The target was precorrin-2 dehydrogenase from Pseudomonadota.

Target sequence: MDHLPIFCQLRDRDCLIVGGGDVAERKARLLLEAGARLTVNALTFIPQFTVWANEGMLTLVEGPFDETLLDSCWLAIAGRSQPLTTIPSGDRSH

Starting nanobody, numbered sequentially along the chain: QVQLQESGGGLVQAGGSLRLSCAASAADSRVLTMGWYRQAPGKERAAAAAAGERGRTTAADSVKGRFTISRDNAKNTVYLQMNSLKPEDTAVYYCAAQFARPPGSFYWGQGTQVTVSS

Predicted structure:
């Protein structure tokens, strides 16, 4: 068995999602439904995140992931299909 | 109304030391990450060092071992002890802070000049 199922009490727990795309949105929706205090860190965000932030439902942190954000959460979740250690560098050509 | 007040910049000879400080005025919100960015002439602003709420720190490779960041949560103040300064450390140093509320709140100080002469 290579999986360990767990049940977590998330109400009023500080949680961090790294990623601002569709995968992150699905995870964010589940955490918000569980009552978590959610912070989402990404370089860019799909519009649903802006809606939630404007409603006061969560906190957005725009920028590359910085490990100091781990001090601000009980649980951190990758919101991308790639491992956190392989988050792509920004491309400055536009 | 949030403000970041920086101090401690100036002119120093190579090999010298400076200590920067930055106090965030109290807001209705937790301050998540506090830190320092720097912008050397002709370069983009880049992270130098940061401190989290519980003492975790990060630093750019170019300053590891020479710069030490610390944070006093009771005063919402972050300090940057800069030792063994080199001319390439010459830059405007900006205090930065991420607040939990309102969402997306990130503030910069006005910057303090650090000049390291050879």
């Amino acid at each position: 068995m290579d999986h360990l199922p767990i049940f977590c009490q998330l109400r009023d727990r500080d949680c961090l999602i790294v990623g601002g795309g569709d995968v992150a949105e699905r995870k964010a929706r589940l955490l918000l439904e569980a009552g978590a205090r959610l912070t989402v860190n990404a370089l860019t965000f799909i519009p649903q995140f802006t809606v939630w932030a404007n409603e006061g439902m969560l906190t957005l942190v725009e920028g590359p992931f910085d490990e100091t954000l781990l001090d601000s959460c009980w649980l951190a979740i990758a919101g991308r299909s790639q491992p956190l250690t392989t988050i792509p560098s920004g491309d400055r050509s536009h | 109304q949030v403000q970041l007040q920086e101090s401690g910049g100036g002119l120093v000879q190579a090999g010298g030391s400076l200590r920067l400080s930055c106090a965030a005025s109290a807001a209705d919100s937790r301050v998540l990450t506090m830190g320092w960015y720097r912008q050397a002439p002709g370069k983009e602003r880049a992270a130098a060092a940061a401190a989290g709420e519980r003492g975790r720190t990060t630093a750019a490779d170019s300053v590891k071992g020479r710069f030490t960041i610390s944070r006093d949560n009771a005063k919402n103040t972050v300090y940057l002890q800069m030792n063994s300064l080199k001319p390439e450390d010459t830059a405007v140093y900006y205090c930065a802070a991420q607040f939990a509320r309102p969402p997306g709140s990130f503030y910069w100080g006005q910057g303090t000049q650090v000049t390291v002469s050879s």

Computation, not experiment, underlies every structure and every effect on binding described here.

Carrying alanine 50 to asparagine and threonine 58 to histidine, both in CDR2, the binder formed a stronger predicted interaction with the target than the starting design did. The start had no reliable pose, whereas in the mutant Asn50 hydrogen-bonded to the target's Asp66 and His58 rested against its Glu67. Polar side chains plausibly suited this acidic patch, though neither swap was tested alone. The mutant became the reference, the design on which further swaps were made.

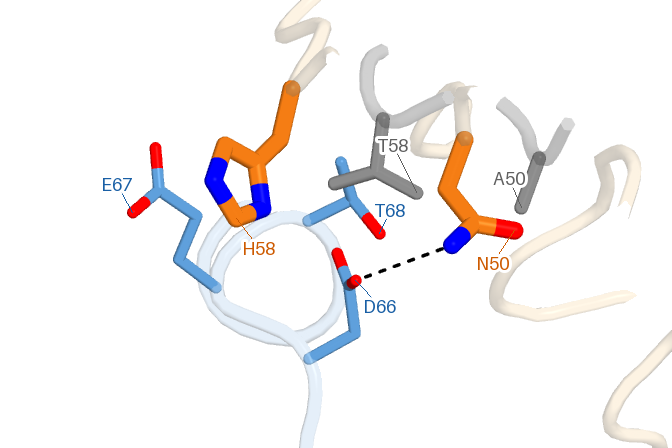
Threonine 58 to histidine and alanine 50 to asparagine, with old side chains gray, new ones orange, and target Asp66, Glu67 and Thr68 blue. These views use one predicted model apiece and draw its polar contacts as dashes; the discussion ignores those that don't recur across predictions.

With glutamine 98 to leucine, alanine 100 to asparagine, arginine 101 to glutamine and glycine 104 to asparagine made in CDR3, recognition was predicted to improve. The pose shifted, and position 98 gave up its contacts with target Val61 and Pro64. In exchange, Asn100 hydrogen-bonded to target Asp14 and the Gln101 backbone to target Arg37. Where glycine had made no lasting contact, Asn104 bonded to the target's Asp14 and Thr39, lay against Arg37 and reached Thr59 through its own backbone. Amides both donate and accept hydrogen bonds, which probably suited these strands of mixed charge. All four swaps were kept.

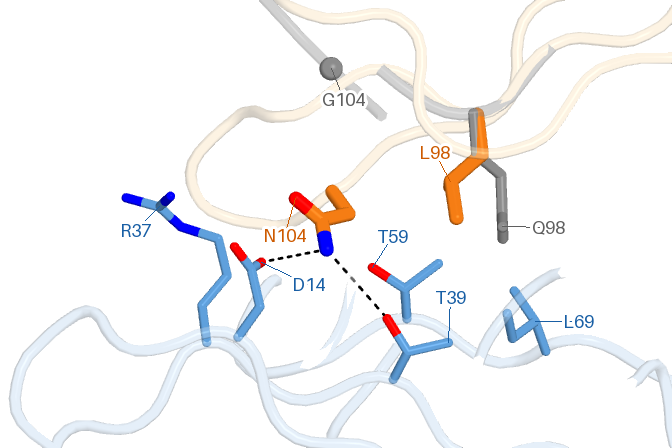
Glutamine 98 to leucine and glycine 104 to asparagine near target Asp14, Arg37, Thr39, Thr59 and Leu69, with the old binder laid onto the new pose.

Versus the reference, the mutant with arginine 54 to tyrosine in CDR2 and glutamine 101 to lysine in CDR3 was predicted to bind worse. Tyr54 stayed against target Asp71 but lost arginine's hydrogen bond to that residue's backbone. Lys101 no longer held target Arg37, perhaps because the positive charges repelled, and the binder's Asn104 parted from target Asp14 and Arg37. Neither swap was retained.

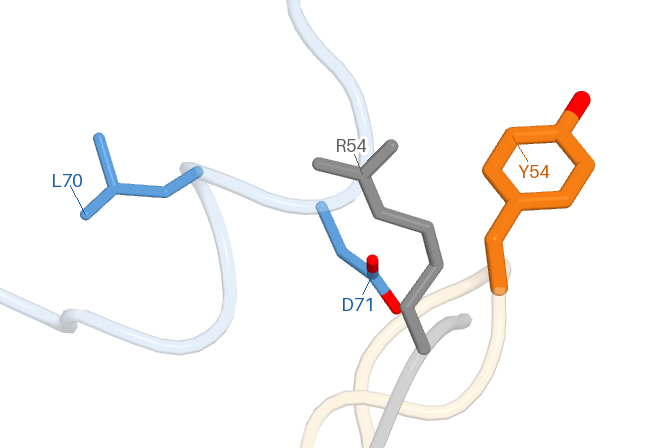
Arginine 54 to tyrosine beside target Leu70 and Asp71.

Carrying the reversions histidine 58 to threonine and asparagine 100 to alanine, the binder formed a weaker modelled interaction than the reference. Thr58 still touched target Glu67 but made no hydrogen bond to it, and the methyl group of Ala100 could not bond to target Asp14. The binder's Asn104 also lost Asp14, suggesting that the two asparagines supported each other. The reference stood.

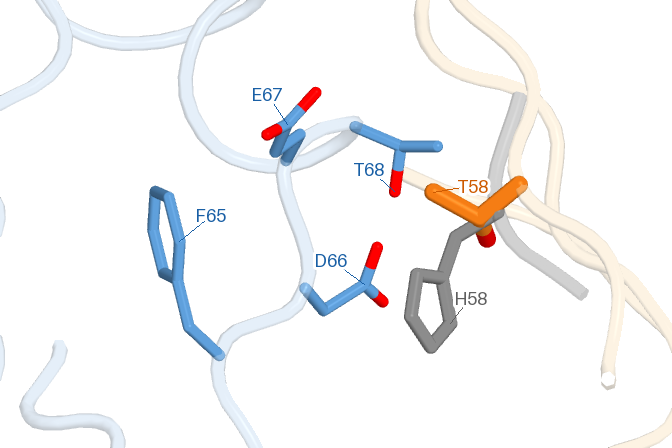
Histidine 58 to threonine beside target Phe65, Asp66, Glu67 and Thr68.

With proline 103 changed to lysine in CDR3, recognition was expected to deteriorate. The proline ring had lain against target Gly56 and Leu58. Lysine gained a hydrogen bond to the Gly56 backbone but left Leu58, and its neighbor Asn104 lost target Asp14 and Arg37. Proline, which restricts the backbone, may have held the loop in a useful shape, and it stayed.

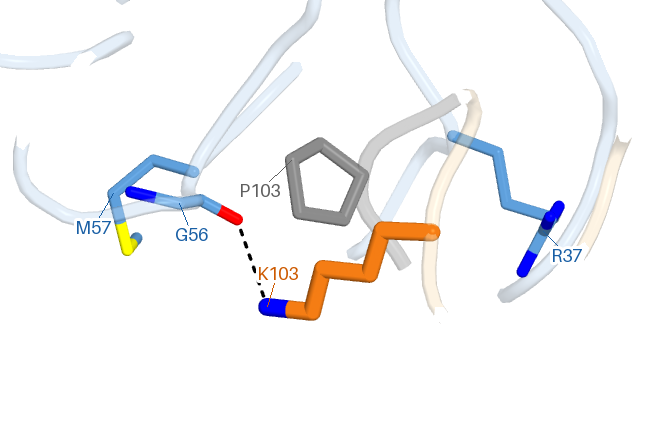
Proline 103 to lysine near target Arg37, Gly56 and Met57, with the old binder laid onto the new pose.

Against the reference, leucine 32 to tyrosine with threonine 33 to serine, both in CDR1, gave poorer predicted binding. Tyr32 kept the contact with target Ser72 and added a hydrogen bond to Asp14, but the binder's Asn104 lost its own bond to that carboxylate, possibly through competition. Ser33 still bonded to target Thr68 yet, lacking threonine's methyl, no longer met Leu69. The bond from Asn50 to target Asp66 also disappeared, and the pair was dropped.

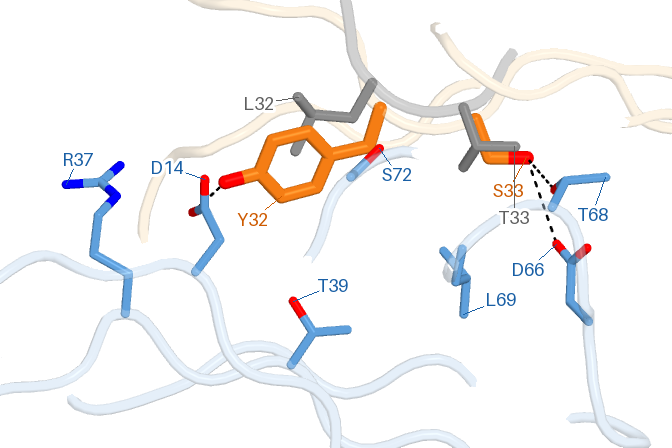
Threonine 33 to serine and leucine 32 to tyrosine near target Asp14, Thr68, Leu69 and Ser72.

Carrying leucine 32 to asparagine, asparagine 50 to tyrosine, arginine 56 to tyrosine and phenylalanine 106 to tyrosine, the binder formed a far weaker predicted interaction than the reference. No dependable pose emerged. The original residues, spread over all three loops, had met target Ser72, Asp66, Asp71 and Val61 respectively, Arg56 through a salt bridge. Disturbing so many supports may have been too much, but no single swap could be blamed, and none was kept.

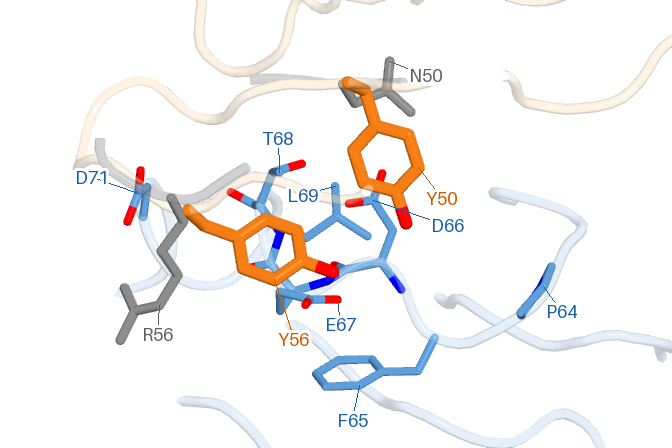
Arginine 56 to tyrosine and asparagine 50 to tyrosine, laid onto the earlier pose near target Asp66, Glu67 and Asp71.

With phenylalanine 99 changed to tyrosine in CDR3, recognition was predicted to improve. Neither ring made a persistent contact with the target, so the contacts did not explain the benefit of the added hydroxyl. This mutant became the reference.

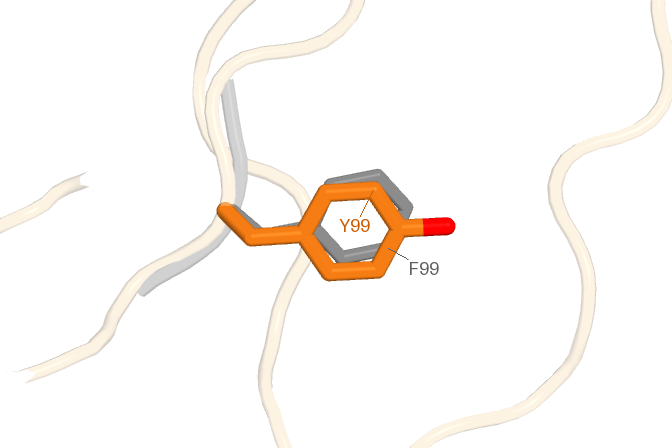
Phenylalanine 99 to tyrosine, with no target residue close enough to be drawn.

Versus this reference, the mutant with proline 102 to leucine in CDR3 was predicted to bind about equally well. Both side chains only grazed target Arg37, consistent with a peripheral position that did not need proline's rigidity. The reference was unchanged.

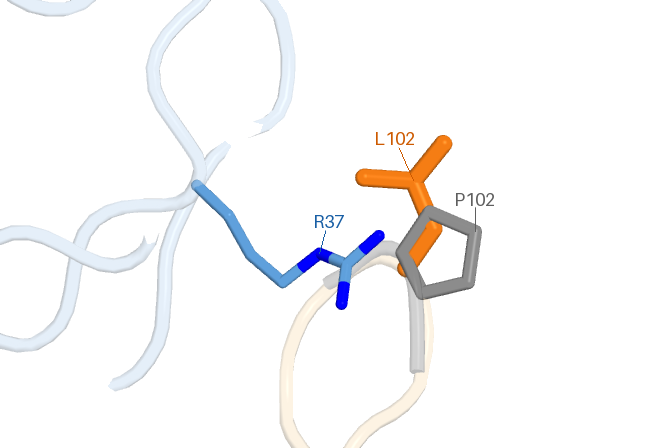
Proline 102 to leucine beside target Arg37.

Carrying arginine 54 to glutamine and proline 103 to glycine, the binder formed a much weaker computed interaction than the reference. Gln54 preserved arginine's contacts with target Asp71. Gly103 traded the packing against target Gly56 and Leu58 for a backbone hydrogen bond to Thr59, while the binder's Asn100 and Asn104 both lost target Asp14. A slacker CDR3 was a plausible cause, although the lost charge at position 54 could also have mattered. Both swaps were discarded.

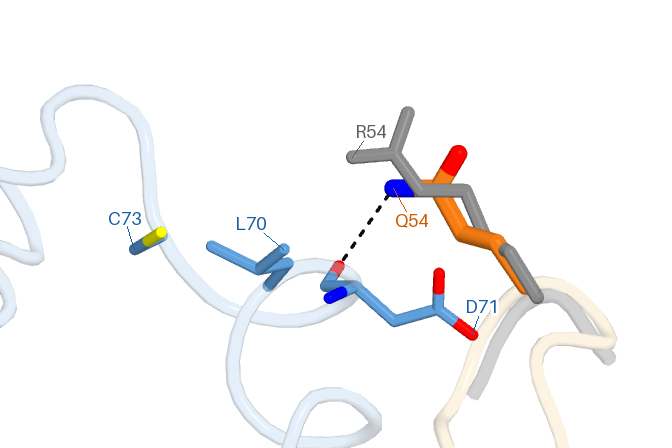
Arginine 54 to glutamine beside target Leu70, Asp71 and Cys73.

With arginine 30 to phenylalanine in CDR1 and glycine 52 to lysine in CDR2, recognition was expected to deteriorate sharply. The mutant could not be placed on the target with confidence. Arg30 had only brushed target Asp14 and Ser72, and Gly52 had skirted target Thr68 and Asp71. There may have been no room for lysine so near that helix, but the two effects were not separated. The reference remained.

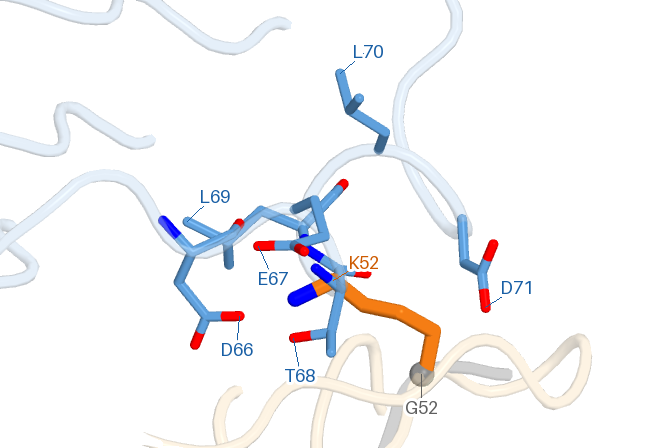
Glycine 52 to lysine, laid onto the earlier pose beside target Asp66 through Asp71.

Compared with the reference, arginine 54 to leucine with asparagine 104 to aspartate gave far worse predicted binding. Leu54 lost the hydrogen bond to the backbone of target Asp71, Asp104 kept none of asparagine's contacts, and the pose shifted. Aspartate has nearly the same shape, but its side chain cannot donate a hydrogen bond and was probably repelled by target Asp14. The mutant was set aside.

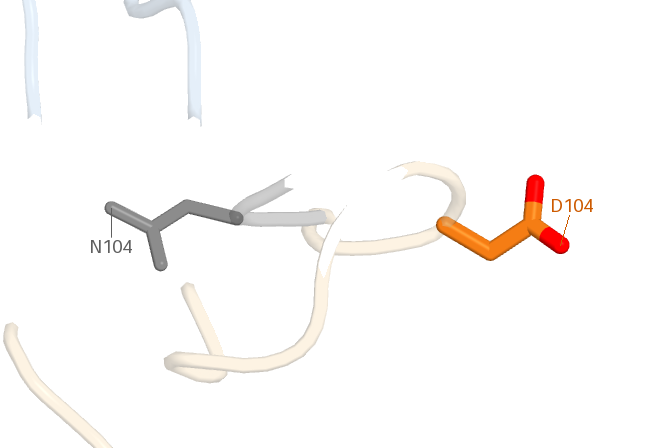
Asparagine 104 to aspartate, with the old binder laid onto the new pose and no target residue near enough to be drawn.

Carrying arginine 30 to proline, alanine 51 to proline, glycine 52 to proline and serine 105 to tyrosine, the binder formed a far weaker modelled interaction than the reference. The replaced residues had touched the target only lightly, yet no credible pose remained. Consecutive prolines may have distorted CDR2 just ahead of the backbone stretch that held target Asp71. None of these swaps went forward.

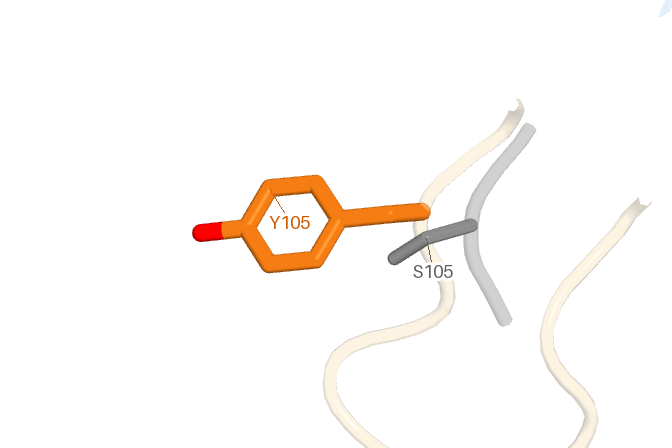
Serine 105 to tyrosine, laid onto the earlier pose, with no target residue close enough to be drawn.

With glutamate 53 to arginine and arginine 56 to tyrosine in CDR2, plus proline 102 to threonine and asparagine 104 to lysine in CDR3, recognition was predicted to deteriorate greatly. Lys104 formed a salt bridge with target Asp14, and Thr102 a hydrogen bond to target Arg37. However, position 104 lost target Thr39 and Arg37, Arg53 lacked glutamate's bond to target Ser72, and Tyr56 gave up both the salt bridge and the backbone bond to target Asp71. Binder residues 54 and 55 also lost bonds to Asp71. The new contacts apparently could not repay these losses, and the reference stood.

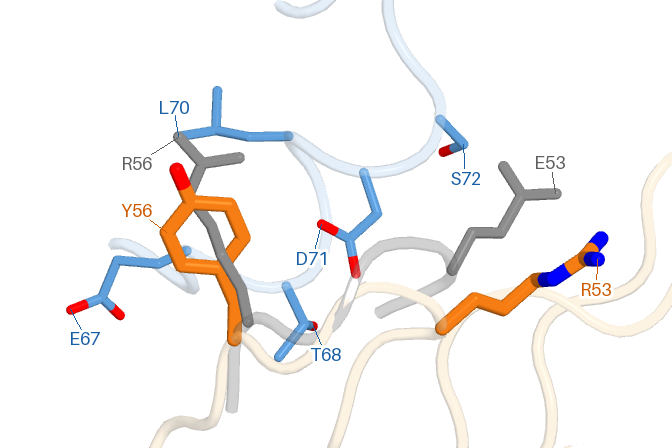
Arginine 56 to tyrosine and glutamate 53 to arginine near target Glu67, Thr68, Asp71 and Ser72.

Versus the reference, the mutant with glycine 55 to histidine in CDR2 and proline 102 to leucine in CDR3 was predicted to bind better. His55 kept glycine's backbone hydrogen bond to target Asp71, and Leu102 now settled against target Arg37. Since the leucine alone had been neutral, the gain probably came from histidine or from the combination, although the histidine side chain showed no new contact. Both swaps entered the reference.

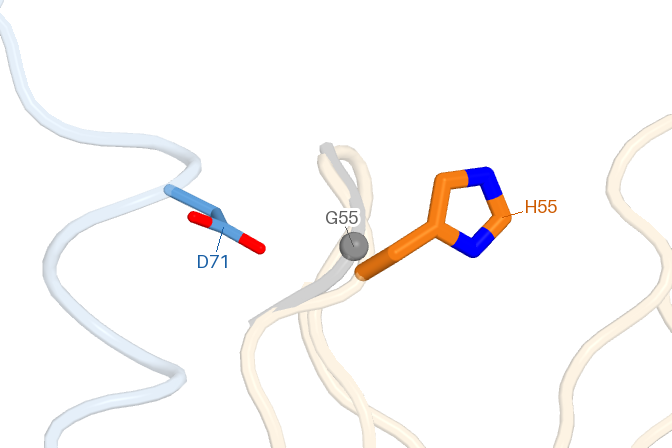
Glycine 55 to histidine beside target Asp71.

Carrying arginine 30 to isoleucine and asparagine 100 to aspartate, the binder formed a much weaker predicted interaction than the reference. Asn100 had hydrogen-bonded to both Asp14 and Arg37 of the target. Aspartate made a salt bridge with Arg37 but put a negative charge next to Asp14, while Ile30 lost arginine's light contact with that same acid. Both swaps made the binder more negative near Asp14, a likely reason for the decline, and neither was kept.

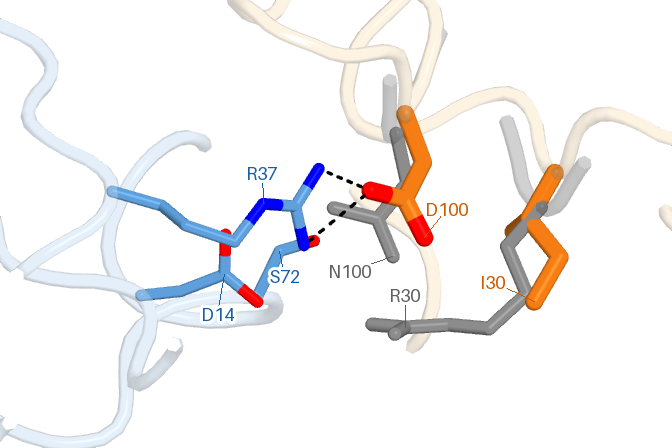
Asparagine 100 to aspartate and arginine 30 to isoleucine near target Asp14, Arg37 and Ser72.

With leucine 32 changed to glutamine and asparagine 50 to serine, recognition was expected to deteriorate markedly. Gln32 still lay against target Ser72 and Ser50 still bonded to target Asp66, so the local contacts explained little. Farther away, the binder's Arg30 formed a salt bridge with target Asp14 while Asn100 and Asn104 lost their bonds to it, hinting at an indirect disturbance of CDR3. The swaps were not adopted.

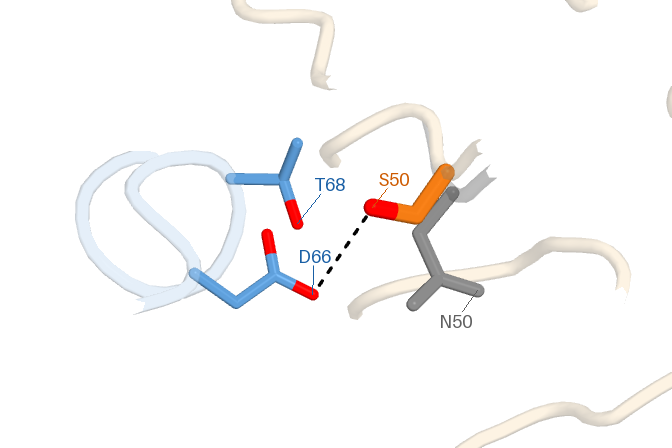
Asparagine 50 to serine beside target Asp66 and Thr68.

The best design was therefore the reference that had gained His55 and Leu102, on top of Asn50, His58, Leu98, Tyr99, Asn100, Gln101 and Asn104. It was predicted to bind far better than the start, with moderate confidence in the modelled interface.

Final sequence: QVQLQESGGGLVQAGGSLRLSCAASAADSRVLTMGWYRQAPGKERAAAANAGERHRTHAADSVKGRFTISRDNAKNTVYLQMNSLKPEDTAVYYCAALYNQLPNSFYWGQGTQVTVSS

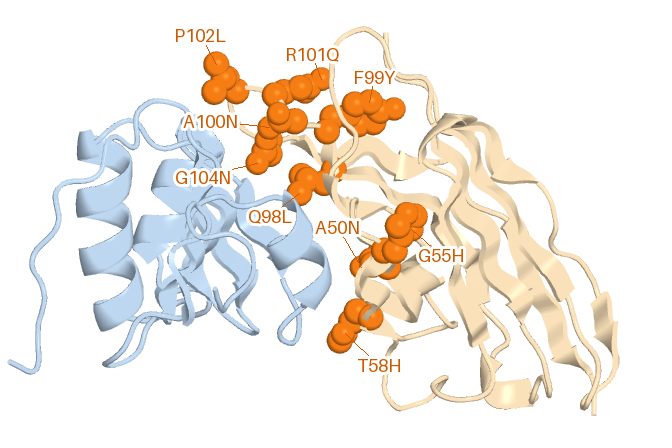
The whole final complex, with the target pale blue, the binder pale orange and side chains that differ from the start as orange spheres.

The predictions favored a binder that held two patches of the target. Along the acidic stretch from Asp66 to Ser72, the backbone of binder residues 53 to 56 gathered around target Asp71, and Arg56 added a salt bridge. Hydrogen-bonding side chains, Asn50 and His58, met target Asp66 and Glu67. Thr33 offered a hydroxyl to target Thr68 and packing to Leu69, while the nonpolar Leu32 and Phe106 lay against target Ser72 and Val61.

On the strands bearing target Asp14, Arg37 and Thr39, the predictions favored neutral amides at binder positions 100 and 104, with proline at 103 and, for reasons the contacts did not reveal, tyrosine at 99. They disfavored replacing Pro103, as well as combinations that put aspartate near target Asp14, removed Arg54 or Arg56, or replaced Arg30 and Gly52. A new salt bridge or hydrogen bond was no assurance of better predicted binding, and a recurring mark of the poorer mutants was the loss of the bond between the binder's Asn104 and the target's Asp14.